# Substitutions in a minibinder against Ficolin-1-A

The starting design is a 92-residue minibinder modelled against Ficolin-1-A from Thoracicalcarea, whose sequence here may cover just one domain.

Target sequence: MFHDSWELCPHTAEMWTPLTVLLLTYRLCAAGAGAHDIPLESAIGAGPERLRAVEQRLSQLSAHLAQLDGRLEARLAQRADGEWRPEDCAAVQQRHRLSGTYTVYPPTCGNGGGIRVYCDMETDGGGWTVISRRDDVPHHQDFNLNWQSYKWGFGNLSAEFWMGNEYLNLMTSLDQVQLRVDLKDWENGTAYATYTPFSVGTEEQKYVLKLGND

Starting design: MKRLLYTREDESGDRIEIIEEPDEDGRKKYTIIVYNEDGKVISTIKIKQPSPSDNDHLLKVLFKFFGMIYDGEYELEDELDFKIEIMIRPLS

Predicted structure:
């Protein structure tokens, strides 16, 4: 008797417990199968009010289901929008062209909450994930820190910082990356170096630096 | 004339060297070479001096930076005379 429409979709059917089926069966039996030769006056008075009550409950149920359906659709749309998980600044650049702080999700991080990084979208075509910066700032970051500080990173992404050797290992362990080092003196002299590939070993390997032949 | 400015060996037997060479207009260029334990070159980084004046601070900072990455430690002994930005990008 349950129909093949929304009311009978697989998810709704799986949620139909014996109690739910019993209540629906009871309602159908009470409304239709139990009718007898009732006096006309009683039938008119009782029938219209009971029918109106059933219609009102069906309308309430229909409105409730529509509201739940609307909320589900909104949550699915929000989940799709909120699940863009760029792996690095090159992926971030597909949607964002300004340098600044972003969250990235390297594949080696599993289901973690991502890593806050600074993306340079201007240098050499952009898409660079900045792993460390020293700058001429009023209050320099202290770099004479211990192993745990270099493991997890320290400093301010908008000023001077070290991203973290553990995250550097995660970002360089699967795919080949290019490293770029930019230097600028205060007399506007510039220099840069690149090498390919670049990776950093695990903590057990003491974050050993591995550089290509560039 | 090439001049070896620095060398360091890590626990795995890998070695880093920093070499200074003449370049154009009285400038210098610097080569950072990483060798594996068998003496094979596994990496080379080249940096040109950014101005005609010899800027030892560029070399000192690069050495400290690469020493820190290589060893997992860092000691900054000098004031910085320049901006450094170190960054990575995937090969396409």
């Amino acid at each position: 008797m349950f129909h093949d429409s929304w009311e009978l979709c697989p998810h709704t059917a799986e949620m139909w417990t014996p109690l739910t089926v019993l209540l629906l069966t009871y309602r159908l039996c009470a409304a239709g199968a139990g009718a007898h030769d009732i006096p006309l006056e009683s039938a008119i008075g009782a029938g219209p009010e009971r029918l109106r009550a059933v219609e009102q409950r069906l309308s309430q149920l229909s409105a409730h289901l529509a509201q739940l359906d609307g909320r589900l659709e909104a949550r699915l749309a929000q989940r799709a929008d909120g699940e863009w998980r760029p792996e690095d600044c090159a992926a971030v650049q597909q949607r964002h062209r300004l340098s600044g702080t972003y969250t990235v999700y390297p594949p080696t991080c599993g289901n973690g909450g991502g890593i806050r990084v600074y993306c340079d979208m201007e240098t050499d075509g952009g898409g660079w994930t900045v792993i460390s910066r020293r700058d001429d700032v009023p209050h320099h970051q202290d770099f004479n820190l211990n192993w745990q500080s270099y493991k997890w990173g320290f400093g301010n992404l908008s000023a001077e910082f070290w991203m973290g050797n553990e995250y550097l290992n995660l970002m360089t362990s699967l795919d080949q990356v290019q490293l770029r080092v930019d230097l600028k003196d205060w007399e506007n002299g510039t220099a840069y170096a690149t090498y390919t590939p670049f990776s950093v070993g695990t903590e057990e390997q003491k974050y050993v630096l591995k550089l290509g032949n560039d | 004339m090439k001049r070896l400015l620095y060398t360091r060996e890590d626990e795995s037997g890998d070695r880093i060297e920093i070499i200074e060479e003449p370049d154009e207009d009285g400038r210098k260029k610097y080569t950072i070479i990483v060798y594996n334990e068998d003496g094979k070159v596994i990496s080379t980084i080249k940096i040109k001096q950014p101005s005609p004046s010899d800027n030892d601070h560029l070399l000192k900072v690069l050495f400290k930076f690469f020493g820190m990455i290589y060893d997992g430690e860092y000691e900054l002994e000098d004031e910085l005379d320049f901006k450094i930005e170190i960054m990575i990008r995937p090969l396409s």

The binder's strand 5 lies between target segments T129–R134 and Q178–K184, hydrogen-bonding to both backbones. Its helix 1 rests against target Y150, W162, L183 and L209.

All structures and binding outcomes here are predictions, with no affinity measurements behind them. Each design is made from and compared with the best design so far, and its substitutions carry forward only where stated.

## L58F

What does an aromatic ring at L58 do in the binder's helix 1?

Result: Predicted affinity is about unchanged. Leucine contacts target L183, whereas phenylalanine meets V181, A193 and Y195, perhaps exchanging one hydrophobic patch for another of similar value.

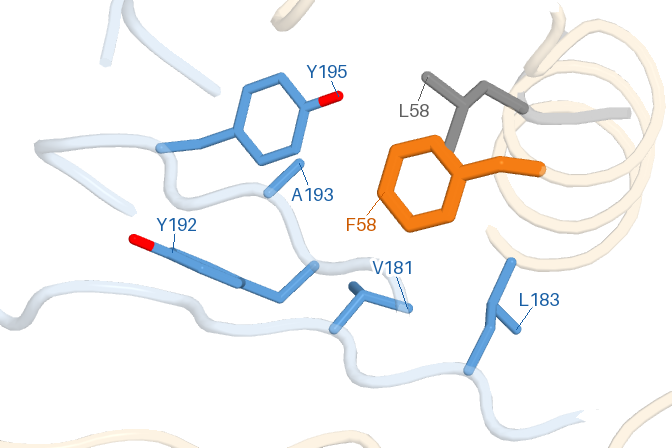
L58F near target V181, L183 and Y195, with the old binder overlaid on the new pose (old side chain gray, new orange, target residues blue). These views use one predicted model apiece and draw its polar contacts as dashes; the description keeps to bonds found in a majority of the models.

## N55T+L76Q

How do threonine and glutamine fare at these binder loop positions?

Result: Predicted binding stays much the same. Position 55 has no lasting target contact as either residue. Binder L76 grazes target R134, while glutamine hydrogen-bonds to the F143 backbone. That bond may only repay the cost of taking the amide out of water.

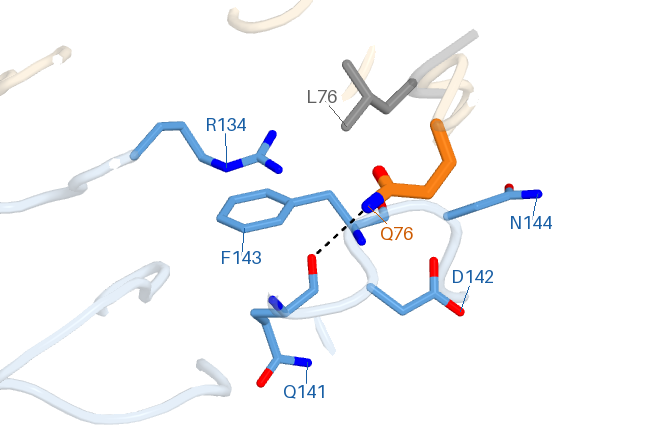
L76Q beside target R134, F143 and N144.

## Y74I+L91N

What happens when one binder loop loses a ring and another gains an amide?

Result: There is little change in predicted affinity, although the pose shifts. Position 74 only brushes the target either way. Binder N91 loses leucine's packing against target V177 and Q178 but keeps the backbone bond to Q176, which may matter more than the side chain.

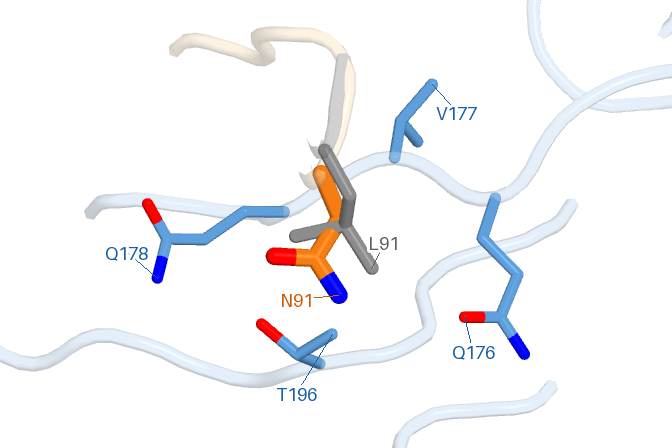
L91N with target Q176, V177, Q178 and T196.

## I42S+E85R+I86N

What follows from serine in binder strand 4, with a charge reversal and asparagine in strand 5?

Result: The combination is predicted to weaken binding. No reliable pose emerges, so only the old contacts offer clues. Binder I42 has no consistent partner, E85 forms a salt bridge with target R133, and I86 fits against I131, S132 and V181. Arginine could repel R133, and asparagine may suit that largely nonpolar site poorly, but the effects cannot be separated.

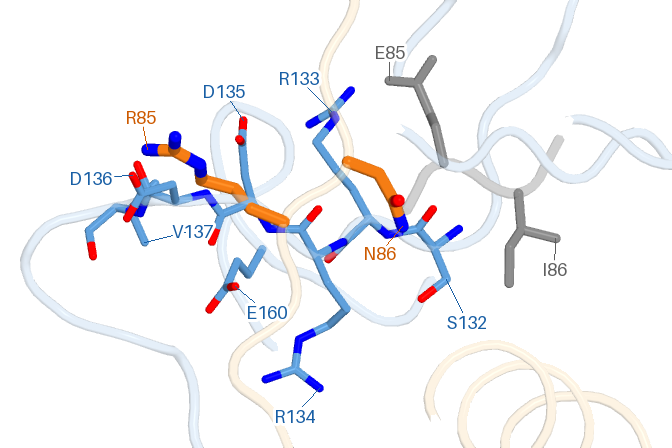
E85R+I86N overlaid on the earlier design's pose, near target S132, R133 and R134.

## D81N+I86L

Does it matter if a binder loop loses a charge and strand 5 swaps isoleucine for leucine?

Result: Modelled affinity holds about level. In a shifted pose, binder N81 loses the backbone hydrogen bond to target W186. Binder L86 retains the backbone bonds and the packing against target I131 and V181, suggesting that this site accepts another aliphatic shape.

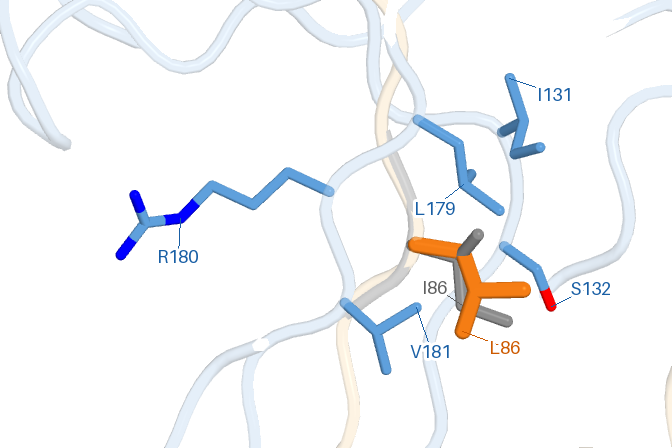
I86L among target I131, S132 and V181.

## L80Y

How does tyrosine compare with leucine in the binder loop before strand 5?

Result: The two are predicted to bind similarly. Both lie against target R134, and tyrosine also hydrogen-bonds to it. Elsewhere, binder S43 gains a bond to the target's L209 backbone. The contacts do not explain why these additions bring no clear benefit.

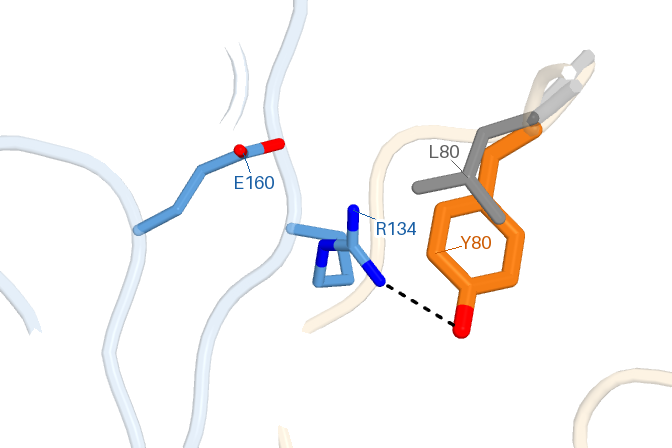
L80Y beside target R134 and E160.

## K83Y

What if a ring replaces the lysine in binder strand 5?

Result: Predicted affinity hardly moves. The salt bridge to target D135 disappears, but tyrosine packs against R133, D135 and K184 and keeps the backbone bond to K184. Its broad face may compensate for the lost charge pair.

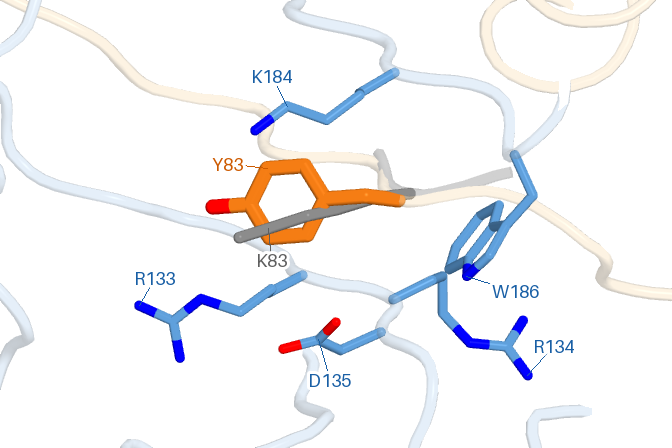
K83Y with target R133, D135 and K184.

## Y74K

What does a positive charge do at binder loop position 74?

Result: Binding is predicted to remain about the same. Tyrosine skims target F143 and N144, and lysine skims F143 and Y150. As with isoleucine earlier, the side chain seems too loosely engaged in this pose to matter much.

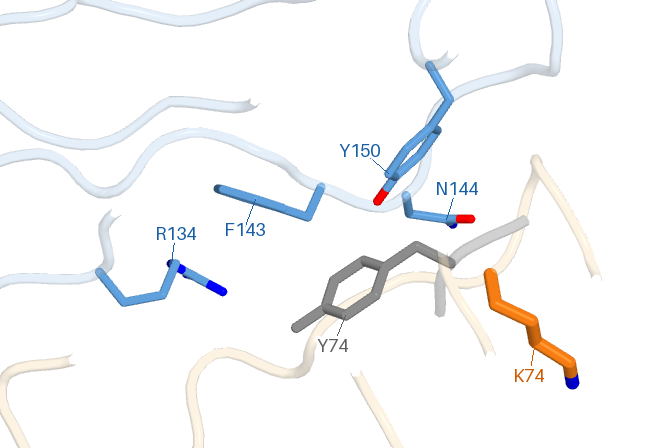
Y74K near target F143, N144 and Y150.

## K48H+I88L

How does the binder respond to histidine in strand 4 and leucine in strand 5?

Result: Predicted affinity increases greatly, and both substitutions carry forward. Binder K48 has no stable target contact, whereas histidine packs against target Y192 and hydrogen-bonds with it, including backbone to backbone. Binder L88 keeps isoleucine's contacts with target I131, L179 and F198 but loses V177.

The pose also shifts: binder T44 pairs with the target's T196 backbone, while helix 1 gives up some earlier packing. Recruiting strand 4 as another pairing edge plausibly explains the gain, though neither substitution is tested alone.

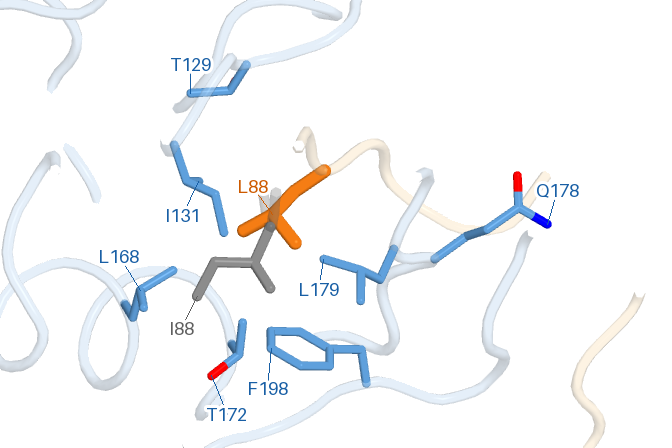
I88L among target I131, L179 and F198, with the old binder overlaid on the new pose.

## E85I

What comes of exchanging an acid for a branched hydrophobic residue in binder strand 5?

Result: The substitution is predicted to strengthen binding and joins the best design so far. Glutamate forms a salt bridge with target R133 but also sits near the negatively charged D120. Isoleucine drops both interactions, keeping the V130 packing and the backbone bond to D182. Relief from repulsion, together with isoleucine's preference for strands, may outweigh the lost bridge.

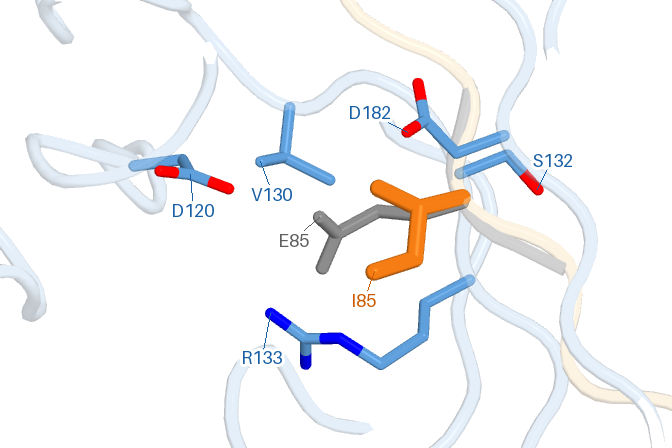
E85I with target D120, V130, R133 and D182.

## F66Y+D71S

What is the effect of placing these hydroxyl-bearing residues in binder helix 1?

Result: Predicted affinity decreases. Binder F66 contacts target A193 in the current pose, whereas tyrosine meets L211 instead. Serine loses the contact that binder D71 makes with target S5. Either the relocated ring or the lost contact could be responsible.

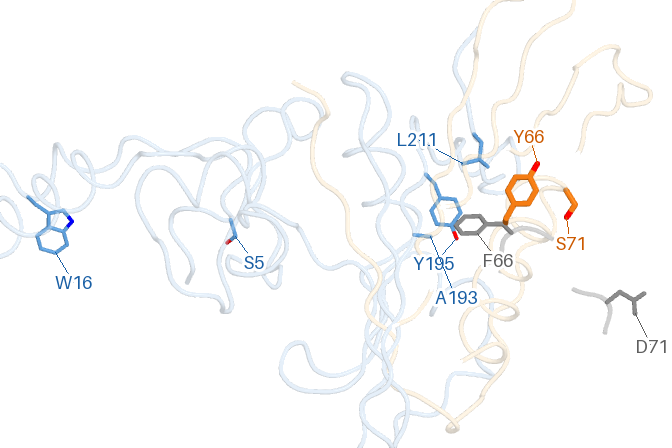
F66Y+D71S near target S5, A193 and L211.

## L58I+E77Y

How do isoleucine in binder helix 1 and tyrosine in the following loop fare together?

Result: They are predicted to weaken binding sharply. Isoleucine loses leucine's contacts with target D185 and G189, while position 77, previously unengaged, reaches target F143. The pose shifts, and binder K83 loses its salt bridge to target D135. Branching close to the backbone may fit this helix poorly, but the tyrosine could also drive the shift.

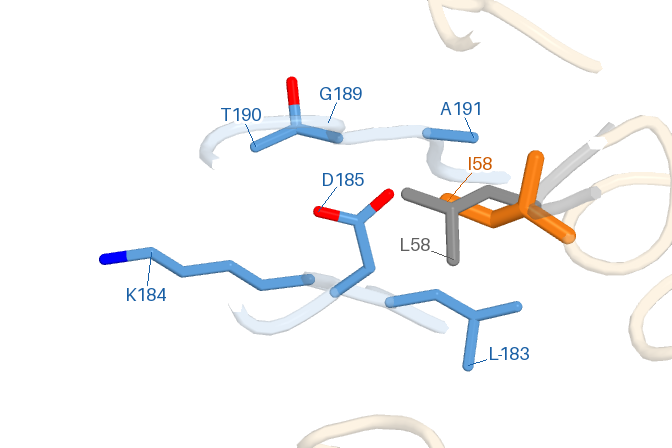
L58I beside target L183, D185, G189 and A191.

## E20Y+L76F

What do aromatic rings do in binder strand 2 and at loop position 76?

Result: Predicted binding is essentially unaltered. Position 20 loses a glancing contact with target F2, and position 76 gains one with target T25. Neither ring appears to bury enough surface to contribute.

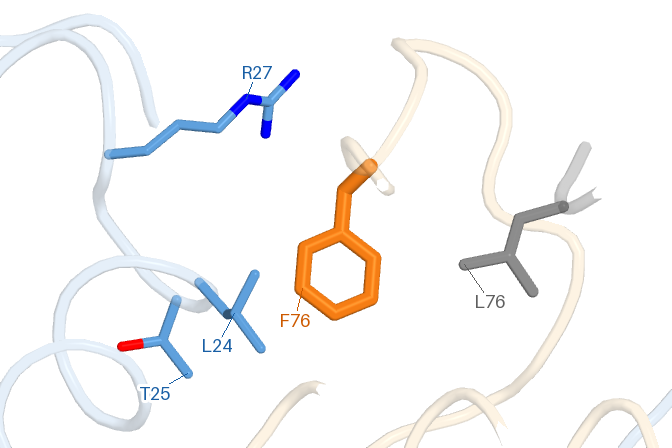
L76F near target L24, T25 and R27, with the old binder overlaid on the new pose.

## L62E+M87K

What happens when charges replace nonpolar residues in binder helix 1 and strand 5?

Result: Predicted affinity decreases greatly. Binder L62 nestles among target V181, L183, A191, Y192 and A193, but glutamate leaves that patch and hydrogen-bonds to Y195. Binder K87 keeps much of methionine's packing and adds salt bridges to target D120 and D182. The pose shifts, and strand 4 loses its backbone bonds to target T194 and T196. A charge at the hydrophobic position 62 is the likelier cause.

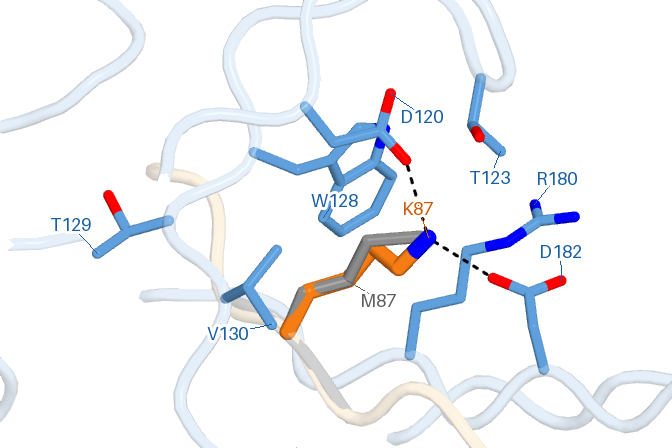
M87K with target D120, W128 and D182.

## F66T+M87K

How does the same lysine fare alongside threonine in binder helix 1?

Result: This pair is predicted to strengthen binding, and both substitutions are kept. Binder T66 trades phenylalanine's contact with target A193 for packing and a hydrogen bond with Y195, and binder Y70 now reaches target L211. Binder K87 again bridges to target D120 and D182, though close to the positive R180.

The smaller threonine may let the helix settle, but the credit cannot be divided. Lysine is evidently tolerated, which further implicates L62E in the previous design.

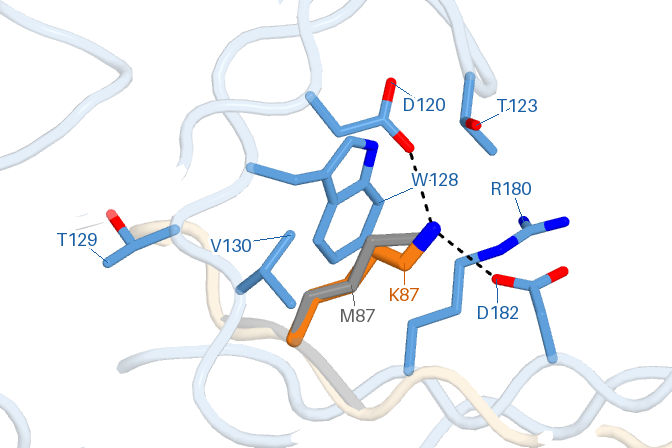
M87K among target D120, R180 and D182.

## L88F+L91Y

What do larger rings do in binder strand 5 and the tail beyond it?

Result: Computed affinity stays roughly where it is. Binder F88 loses target L179 but reaches residues including M163, L168 and M171. Binder Y91 adds a hydrogen bond to target Q176 and contact with P197. Meanwhile binder Q49, S51 and I86 lose interactions, so accommodating the bulk may cost as much as it gains.

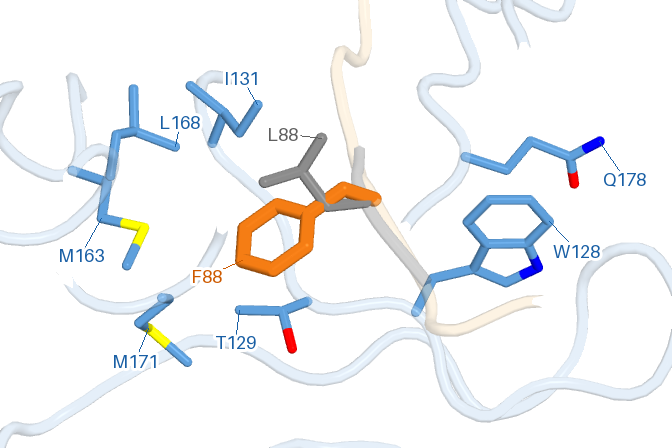
L88F near target I131, M163, L168 and M171, with the old binder overlaid on the new pose.

## P50D+Y74F+K87T

What follows from two binder loop substitutions combined with threonine in strand 5?

Result: Predicted affinity increases, and all three carry forward. Binder P50 rests against target A191 and Y192, whereas aspartate packs against T190 and Y192 and pairs with the T190 backbone. Binder F74 keeps tyrosine's contact with target L209 but loses W162. Binder T87 gives up lysine's salt bridges, avoids the like charge of target R180, and packs against W128, T129 and V130.

Gaining the backbone NH that proline lacks may help, as may threonine's preference for strands, but no substitution is isolated.

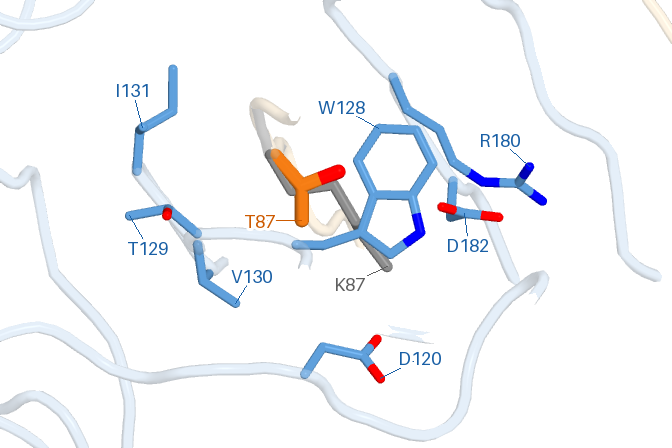
K87T with target W128, T129, V130 and R180.

## The best design overall

The last design is the best, carrying K48H+P50D+F66T+Y74F+E85I+M87T+I88L. It is predicted to bind far more strongly than the starting design, with a confidently modelled interface.

Final design: MKRLLYTREDESGDRIEIIEEPDEDGRKKYTIIVYNEDGKVISTIKIHQDSPSDNDHLLKVLFKFTGMIYDGEFELEDELDFKIIITLRPLS

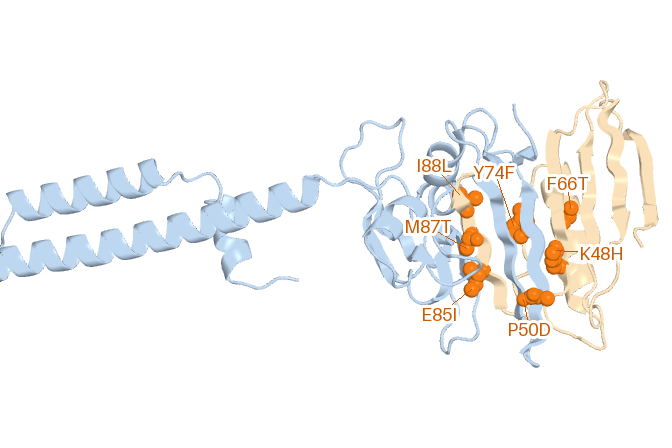
The final complex, with the target pale blue, the binder pale orange and side chains that differ from the start as orange spheres.

## What does this target want from a binder?

The predictions favor backbone pairing along two binder strands: strand 5 between the target's T129–R134 and Q178–K184, and strand 4 with its following loop along T190–T196. On strand 5, they favor aliphatic side chains at 84, 85, 86 and 88, with threonine at 87 and the flanking K83 and R89 meeting target D135 and D124. Along the other edge they favor binder H48 and D50, and in helix 1, leucines at 58 and 62 with a small hydrogen-bonding residue at 66. Of these preferences, only isoleucine at 85 is established by a substitution made alone.

The predictions disfavor combinations that put a charge at binder position 62, arginine at 85 with asparagine at 86, isoleucine at 58 with tyrosine at 77, or tyrosine at 66 with serine at 71. Extra rings or hydrogen bonds at the rim often leave predicted affinity unchanged, so preserving the paired strands and their hydrophobic packing appears to matter more.